# Nanobody variants against a response regulator domain

The target is a response regulatory domain-containing protein from Pseudomonadota, and the sequence may represent just one domain of it.

Target sequence: MPIPAFLVEDSAVIRKNLIPTLAELAGVSVIAFAEGQADALEWLRSHDGQWQLVIVDLFLKEGSGLGIIAECKQKRPLAPVVVLTNYATADMRRRCLELGADAFFDKSSQLEEFFSYCEQHFVN

The site spans the target's Lys73–Pro80 stretch, the helix bearing Arg93 and Leu97, the following loop and strand through Phe105, and residues near the C-terminus, including Tyr117. The binder is a 125-residue nanobody, numbered sequentially rather than by an antibody scheme.

Starting nanobody: DVQLVESGGGSVQAGGSLRLSCAASGKGLRINAFGWFRQAPGKEREGVAAGIASSGSTYYADSVKGRFTVSLDNAENTVYLQMNSLKPEDTALYYCAAKYVPPDYLSHFFAPLYWGQGTQVTVSS

The predicted pose of the binder on its target:
Amino acid sequence: MPIPAFLVEDSAVIRKNLIPTLAELAGVSVIAFAEGQADALEWLRSHDGQWQLVIVDLFLKEGSGLGIIAECKQKRPLAPVVVLTNYATADMRRRCLELGADAFFDKSSQLEEFFSYCEQHFVN
Amino acid sequence: DVQLVESGGGSVQAGGSLRLSCAASGKGLRINAFGWFRQAPGKEREGVAAGIASSGSTYYADSVKGRFTVSLDNAENTVYLQMNSLKPEDTALYYCAAKYVPPDYLSHFFAPLYWGQGTQVTVSS
């Protein structure tokens, strides 16, 4: 069964490519998305229990992916929160680790690793 | 390889206490996040308590708040669940779960969730 995921990504072009590929290659069904932190947190709070994975970009048109990680992990420390971002600096990786992120992938160089991770960790 | 081994389960009268332990092994690995889940017969597995090692954040299910305390001993790489004021409805198979700090997180960052095999807690009225 596909894994219900929430995606935080502000680029429509990226969403248009990423969402079908997640379904095809990783068995992950993106059930909703947001383009910024406030909308993301509102959706996550309103739909608790309906999602099993959060995929988050760190740089958003509104707010920050770091804030989304922090709130998800405060409420569900063991729920999967995966970072997929173009801003894959050492500082960002360290900050995401400290907030409890489960994985961190660079969109420009680690997409195959990202899909492989999703497939392995969300398939029985 | 990574192993989680629970202990401390058993039978206790309602109102009693138990302390579950979860020994985590793995060469040079530090726990990043940890928690306890339980499954009673005929029910789905539910989260009971969890924590993030670096921030100290904790979570408790409403049904156990004020009665249960989750903690991590970094020196012993051991996760604990202190269960006080136990009720018959706490009867379940209790599972430990943990994530480790990935050793090369600056380059290849993923932290899989590992599970123990479970320890039985039975609370009689």

All structures and changes in binding here come from computation, not experiment. Each variant is compared with the working design, the best one so far.

## 1. G35L, P112L

The binder's Gly35, in CDR1, grazes target Leu78, and its Pro112, in CDR3, grazes target His121. The calculation strongly disfavors the pair and gives no reliable complex. Leucine may be too bulky at 35, or losing proline may loosen CDR3. Neither swap is kept.

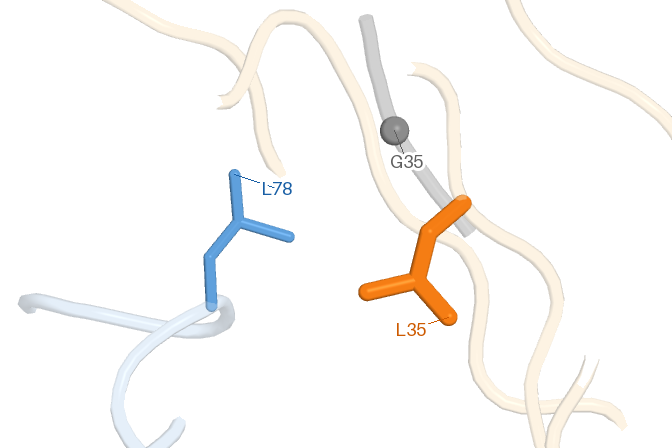
G35L near target Leu78, with the old side chain in gray, the new one in orange and the target in blue. Here and below, any dashes link polar atoms that lie close in one sampled model; the text counts only contacts that most of the models share.

## 2. S107H, F110I

In CDR3, Ser107 hydrogen-bonds through its backbone to target Gln110, while Phe110 rests on target Tyr117. This variant is strongly favored by the calculation and becomes the working design.

His107 keeps the backbone bond. Ile110 reaches target Phe105 as well as Tyr117, and binder Asn32 gains a hydrogen bond to the backbone of target Leu97. A compact, branched side chain may fit these aromatics better, though the two swaps share the credit.

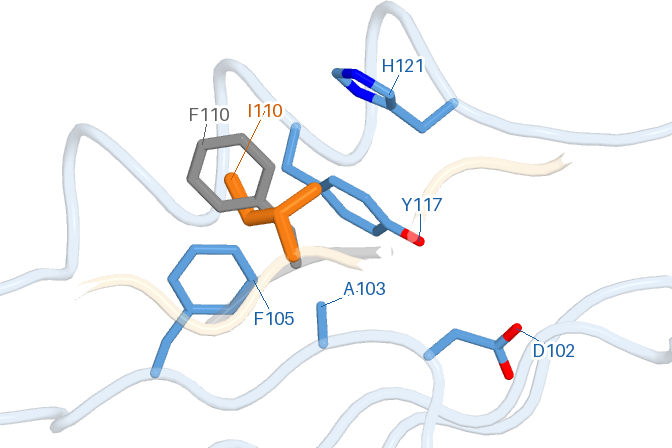
F110I among target Asp102, Phe105, Tyr117 and His121.

## 3. N32H, H108G, I110R

Binder Asn32 bonds to the target's Leu97 backbone, His108 brushes target Glu113, and Ile110 lies against target Phe105 and Tyr117. The combination is strongly disfavored and is dropped.

No dependable binding mode emerges. Glycine could make CDR3 too flexible, and arginine puts charge beside an aromatic patch, but neither effect is isolated.

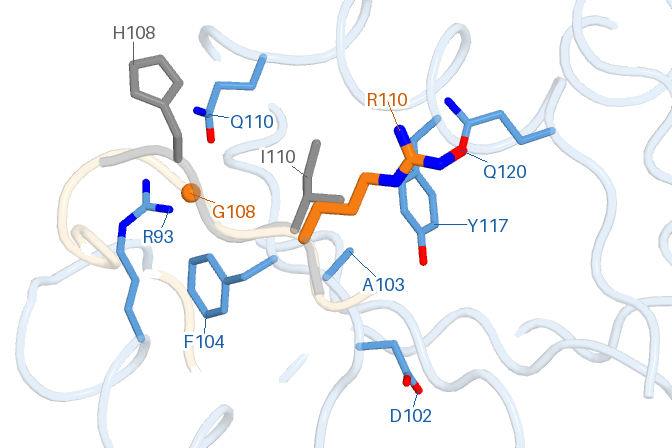
I110R and H108G with target Arg93, Phe104, Gln110 and Tyr117.

## 4. N32H, I52V, I110R

The swaps at 32 and 110 recur, now with one at Ile52, which sits in CDR2 against target Lys73 and Pro77. The calculation disfavors the set, so the working design stands.

His32 trades the hydrogen bond for packing on target Leu97 and Gly100. Val52 loses Lys73. Arg110 keeps both aromatic partners and forms a salt bridge with target Glu113, which apparently does not offset the costs. That a complex forms here casts some suspicion on H108G in variant 3.

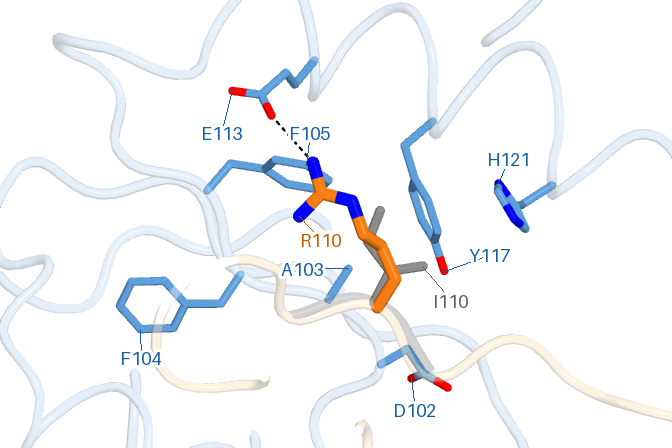
I110R beside target Phe105, Glu113 and Tyr117.

## 5. F34H, A97E, L106M

Binder Phe34 (CDR1) and Ala97 (CDR3) both skim target Leu78. Leu106, also in CDR3, contacts target Ala90 and bonds through its backbone to Arg93. These swaps are disfavored and set aside.

Met106 preserves the leucine's contacts, and His34 stays peripheral. Glu97 presses on Leu78, while framework Phe37 loses that contact and Asn32 loses its hydrogen bond. A carboxylate is probably a poor substitute for an aromatic ring against leucine.

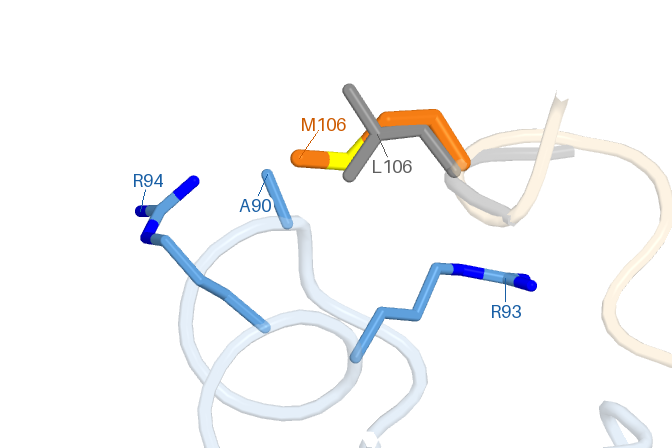
L106M next to target Ala90, Arg93 and Arg94.

## 6. F34Y, G35Y, L106E

Binder Phe34 and Gly35 lie at the edge of target Leu78, and Leu106 meets target Ala90 and Arg93. The calculation strongly disfavors this variant, and nothing carries forward.

Glu106 retains the old contacts, but Tyr34 has no stable partner. Tyr35 reaches target Pro77, and binder Ile52 loses target Lys73. A large ring replacing glycine may displace its CDR2 neighbors.

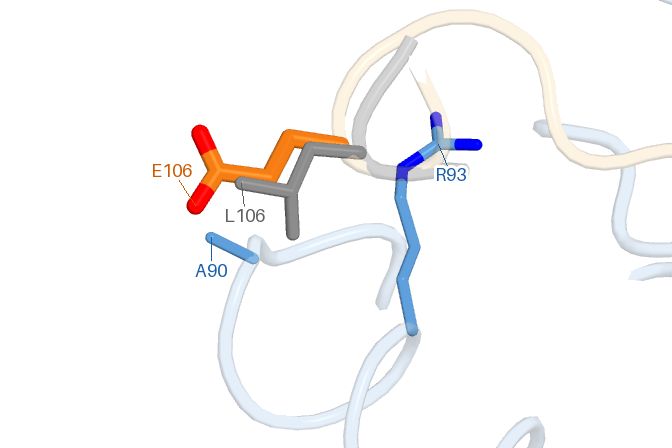
L106E beside target Ala90 and Arg93.

## 7. F34L, I52L, A111R

Binder Phe34 skims target Leu78, and Ile52 contacts target Lys73 and Pro77. Ala111, in CDR3, sits against target Asp102, backbone bonded to backbone. The result is strongly disfavored and discarded.

The complex cannot be placed with confidence. Arginine might complement aspartate in charge, but so close a backbone pairing may leave it no room. The other swaps could also contribute.

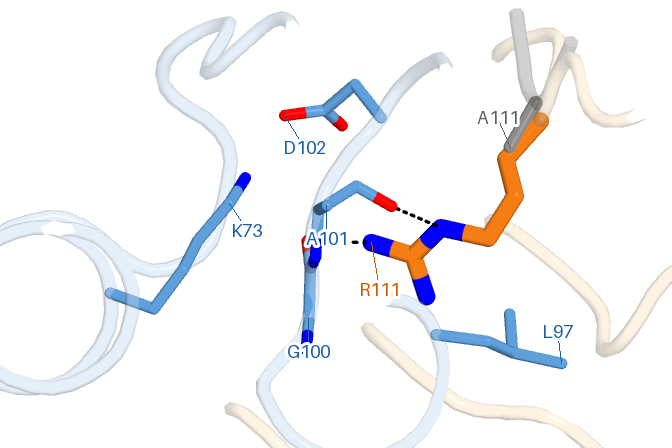
A111R near target Lys73, Ala101 and Asp102.

## 8. I31L, N32H, S55T

Binder Ile31 (CDR1) and Ser55 (CDR2) have no lasting target contacts, while Asn32 bonds to the target's Leu97 backbone. The calculation favors the trio, making it the working design.

His32 lies on target Leu97 and Gly100 and hydrogen-bonds to the Ala101 backbone. Binder Ile52 also gains Gly100. Leu31 remains unengaged, and Thr55 just reaches target Glu98. Histidine's ability to pack and bond at once plausibly suits this loop, although it did not rescue variants 3 and 4.

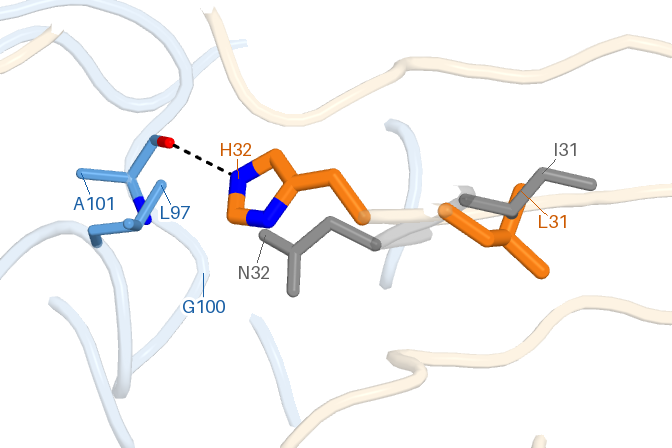
N32H and I31L by target Leu97, Gly100 and Ala101.

## 9. A33S, I110R

Binder Ala33, in CDR1, lightly touches target Pro77 and Leu78, and Ile110 contacts target Phe105 and Tyr117. The pair is disfavored and left behind.

Both new residues keep those contacts, with no salt bridge for Arg110. Binder His32 gains a bond to the target's Gly100 backbone but loses Leu97, and binder Tyr105 loses its packing on target Arg93. Weaker packing along that helix may explain the decline.

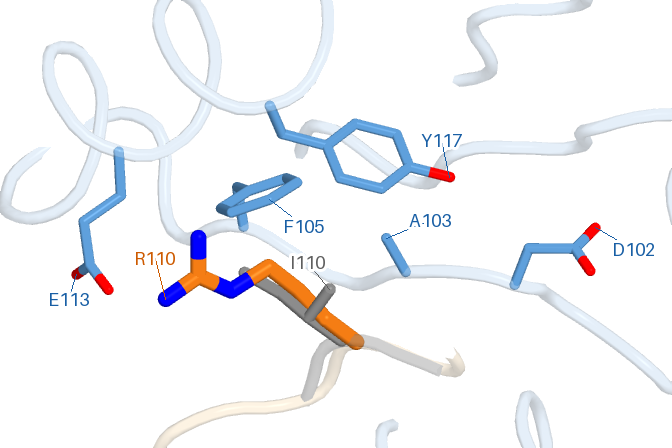
I110R with target Phe105, Glu113 and Tyr117.

## 10. A33S, I52V, P112K

Binder Ala33 borders target Pro77 and Leu78, Ile52 contacts target Lys73, Pro77 and Gly100, and Pro112 has no persistent partner. This combination is favored by the calculation and takes over as the working design.

Ser33 and Lys112 add no direct contacts, and Val52 gives up Gly100. Binder His32 shifts off target Leu97, packs on Ala101 and bonds to the Gly100 backbone, while binder Arg30 settles on Leu97. The binder's Lys99 and Val101 lose packing on target Asp102 and Leu97, respectively. The gain may come from CDR1 reseating, but no single swap accounts for it.

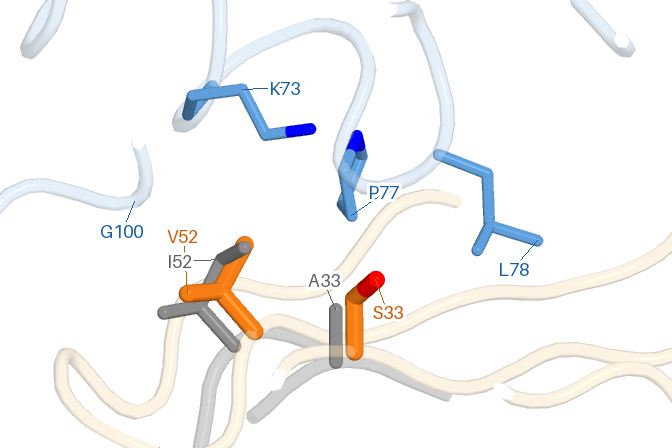
I52V and A33S near target Lys73, Pro77, Leu78 and Gly100.

## 11. G51F, V52R

In CDR2, Gly51 grazes target Pro77, and Val52 rests on target Lys73 and Pro77. The calculation strongly disfavors these swaps, and neither is retained.

Phe51 finds no partner. Arg52 leaves Pro77, contacts Lys73 and Gly100, and bonds to the backbone of target Glu98 and Leu99. Binder His108 gains a bond to target Glu113, but His32 loses packing on target Ala101 and Asp102, and Thr55 loses target Leu99. Crowding and like charge near Lys73 probably outweigh the new bonds.

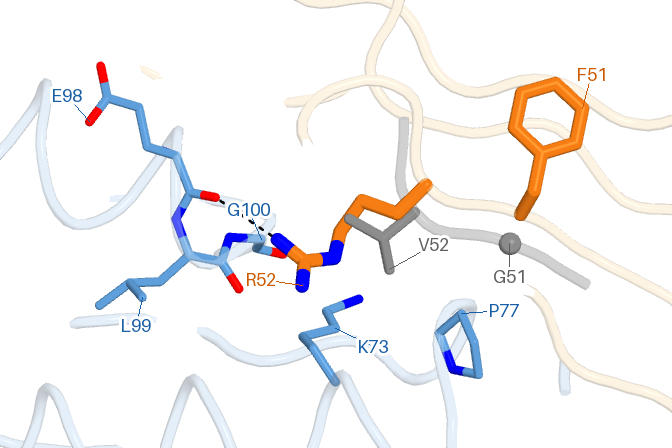
V52R and G51F with target Lys73, Pro77, Glu98, Leu99 and Gly100.

## 12. L106S, H107G, I110R

Binder Leu106 now lies on target Arg94, His107 bonds through its backbone to target Arg93, and Ile110 meets target Phe105 and Tyr117. The calculation is essentially indifferent, and the working design stays.

Ser106 loses contact. Gly107 keeps the bond, which needs no side chain, and Arg110 keeps both aromatics. Binder His108 gains target Phe105, and Ala111 gains a backbone bond to target Tyr117, perhaps balancing the loss.

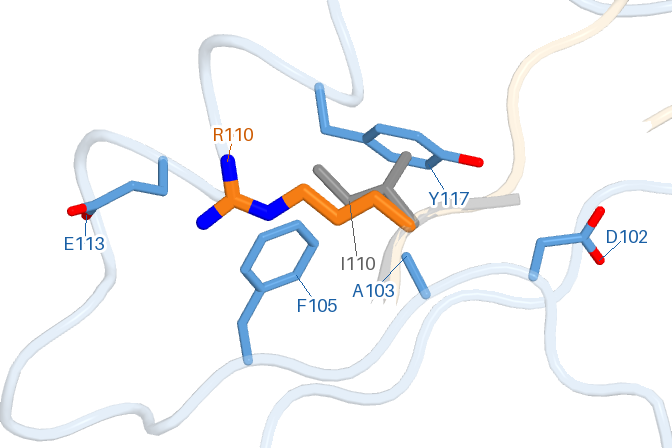
I110R among target Asp102, Phe105, Glu113 and Tyr117.

## 13. L106S, I110R

This variant again replaces binder Leu106, on target Arg94, and Ile110, on target Phe105 and Tyr117, but keeps His107. It is neither favored nor disfavored and is not adopted.

Binder Ser106 and Tyr105 make backbone bonds to target Arg93, as Ala111 does to Tyr117. Arg110 loses Phe105, and binder Leu113 and Trp115 lose target Val123. Comparison with variant 12 suggests that the side chain at 107 matters little in this setting.

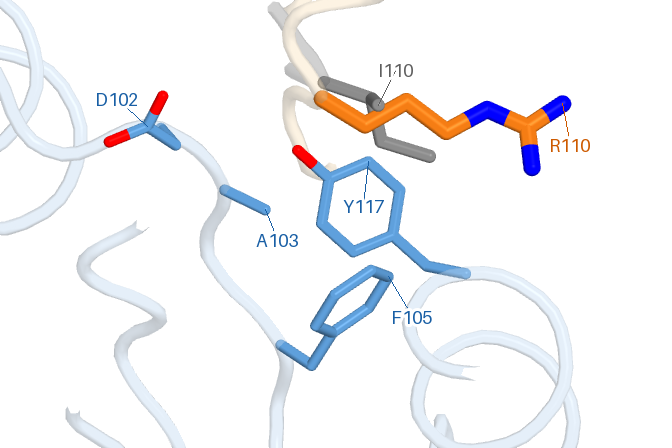
I110R near target Asp102, Ala103, Phe105 and Tyr117.

## 14. G35E, L106S, A111R

Binder Gly35 skims target Leu78, Leu106 contacts target Arg94, and Ala111 pairs with target Asp102. The set is strongly disfavored by the calculation and is dropped.

No credible complex results. L106S was tolerated in variants 12 and 13, so the longer, charged side chains at 35 and 111 are likelier causes.

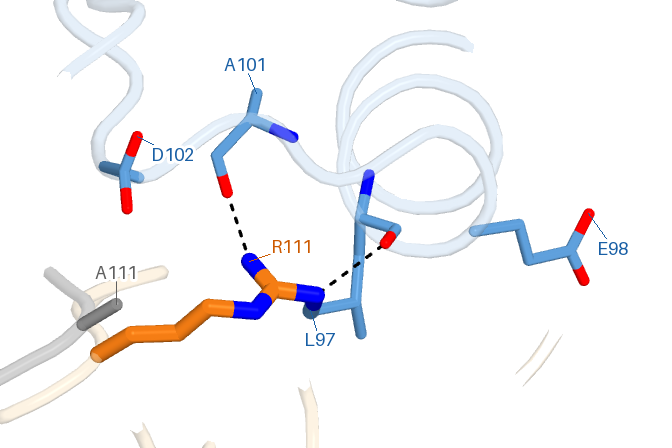
A111R beside target Leu97, Glu98, Ala101 and Asp102.

## 15. F34L, G35E, Y59G

Binder Phe34 and Gly35 border target Leu78. Tyr59, in CDR2, lies on target Arg76 and Pro77 and hydrogen-bonds to Arg76. The calculation strongly disfavors the variant, leaving the working design unchanged.

Gly59 loses all of tyrosine's contacts, Leu34 stays peripheral, and Glu35 presses on Leu78. Binder Ser33 gains a bond to the target's Pro77 backbone, but Arg30, Ala50 and Leu113 lose target Leu97, Leu78 and Val123, respectively. Removing the ring and placing charge against leucine probably both hurt.

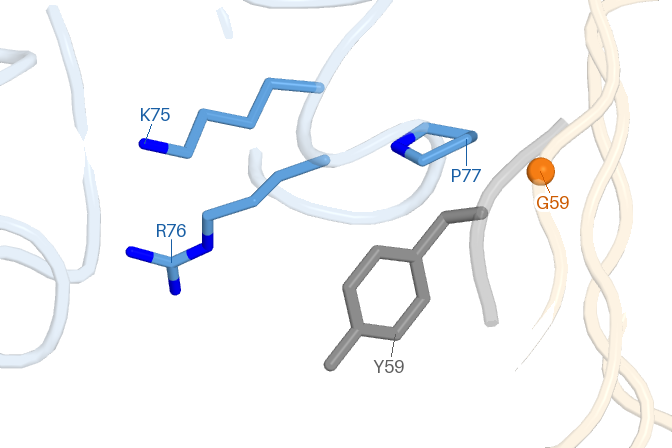
Y59G beside target Lys75, Arg76 and Pro77.

## The resulting design

Variant 10 is the best overall, carrying I31L, N32H, A33S, I52V, S55T, S107H, F110I and P112K. It is strongly favored over the start, and its interface is predicted with confidence.

Final nanobody: DVQLVESGGGSVQAGGSLRLSCAASGKGLRLHSFGWFRQAPGKEREGVAAGVASTGSTYYADSVKGRFTVSLDNAENTVYLQMNSLKPEDTALYYCAAKYVPPDYLHHFIAKLYWGQGTQVTVSS

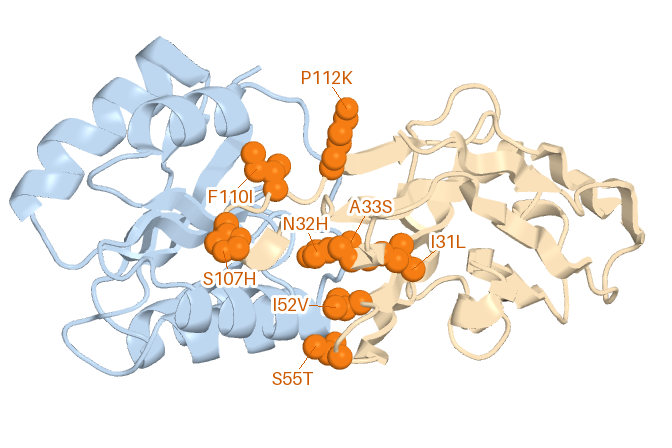
The final complex, with the target in pale blue, the binder in pale orange and side chains that differ from the start as orange spheres.

## What this target wants

The predictions favor a CDR3 laid along the target's strand. Binder Phe109, never varied, packs on target Arg93, Cys96, Leu97 and Ala101–Phe104, and pairs with the Phe104 backbone. Beside it, the favored designs have a compact hydrophobe at 110 for target Phe105 and Tyr117, and a small residue at 111 against target Asp102, which also forms a salt bridge with binder Lys99. Positions 106 and 107 appear more forgiving.

In CDR1, the best design uses histidine at 32 to pack on and bond to the target's Gly100–Ala101 backbone. Around target Arg76–Leu78, the predictions favor largely nonpolar cover: binder Phe37 and Ala50, valine or isoleucine at 52, and Tyr59 with its added hydrogen bond.

They argue against enlarging binder Gly35, Gly51 or Ala111, replacing Phe34 or Tyr59, and putting acids against target Leu78 or arginine near target Lys73. Arginine at 110 never appears in an improved variant, even when it forms a salt bridge. Because swaps were always combined, these preferences for individual positions remain inferences.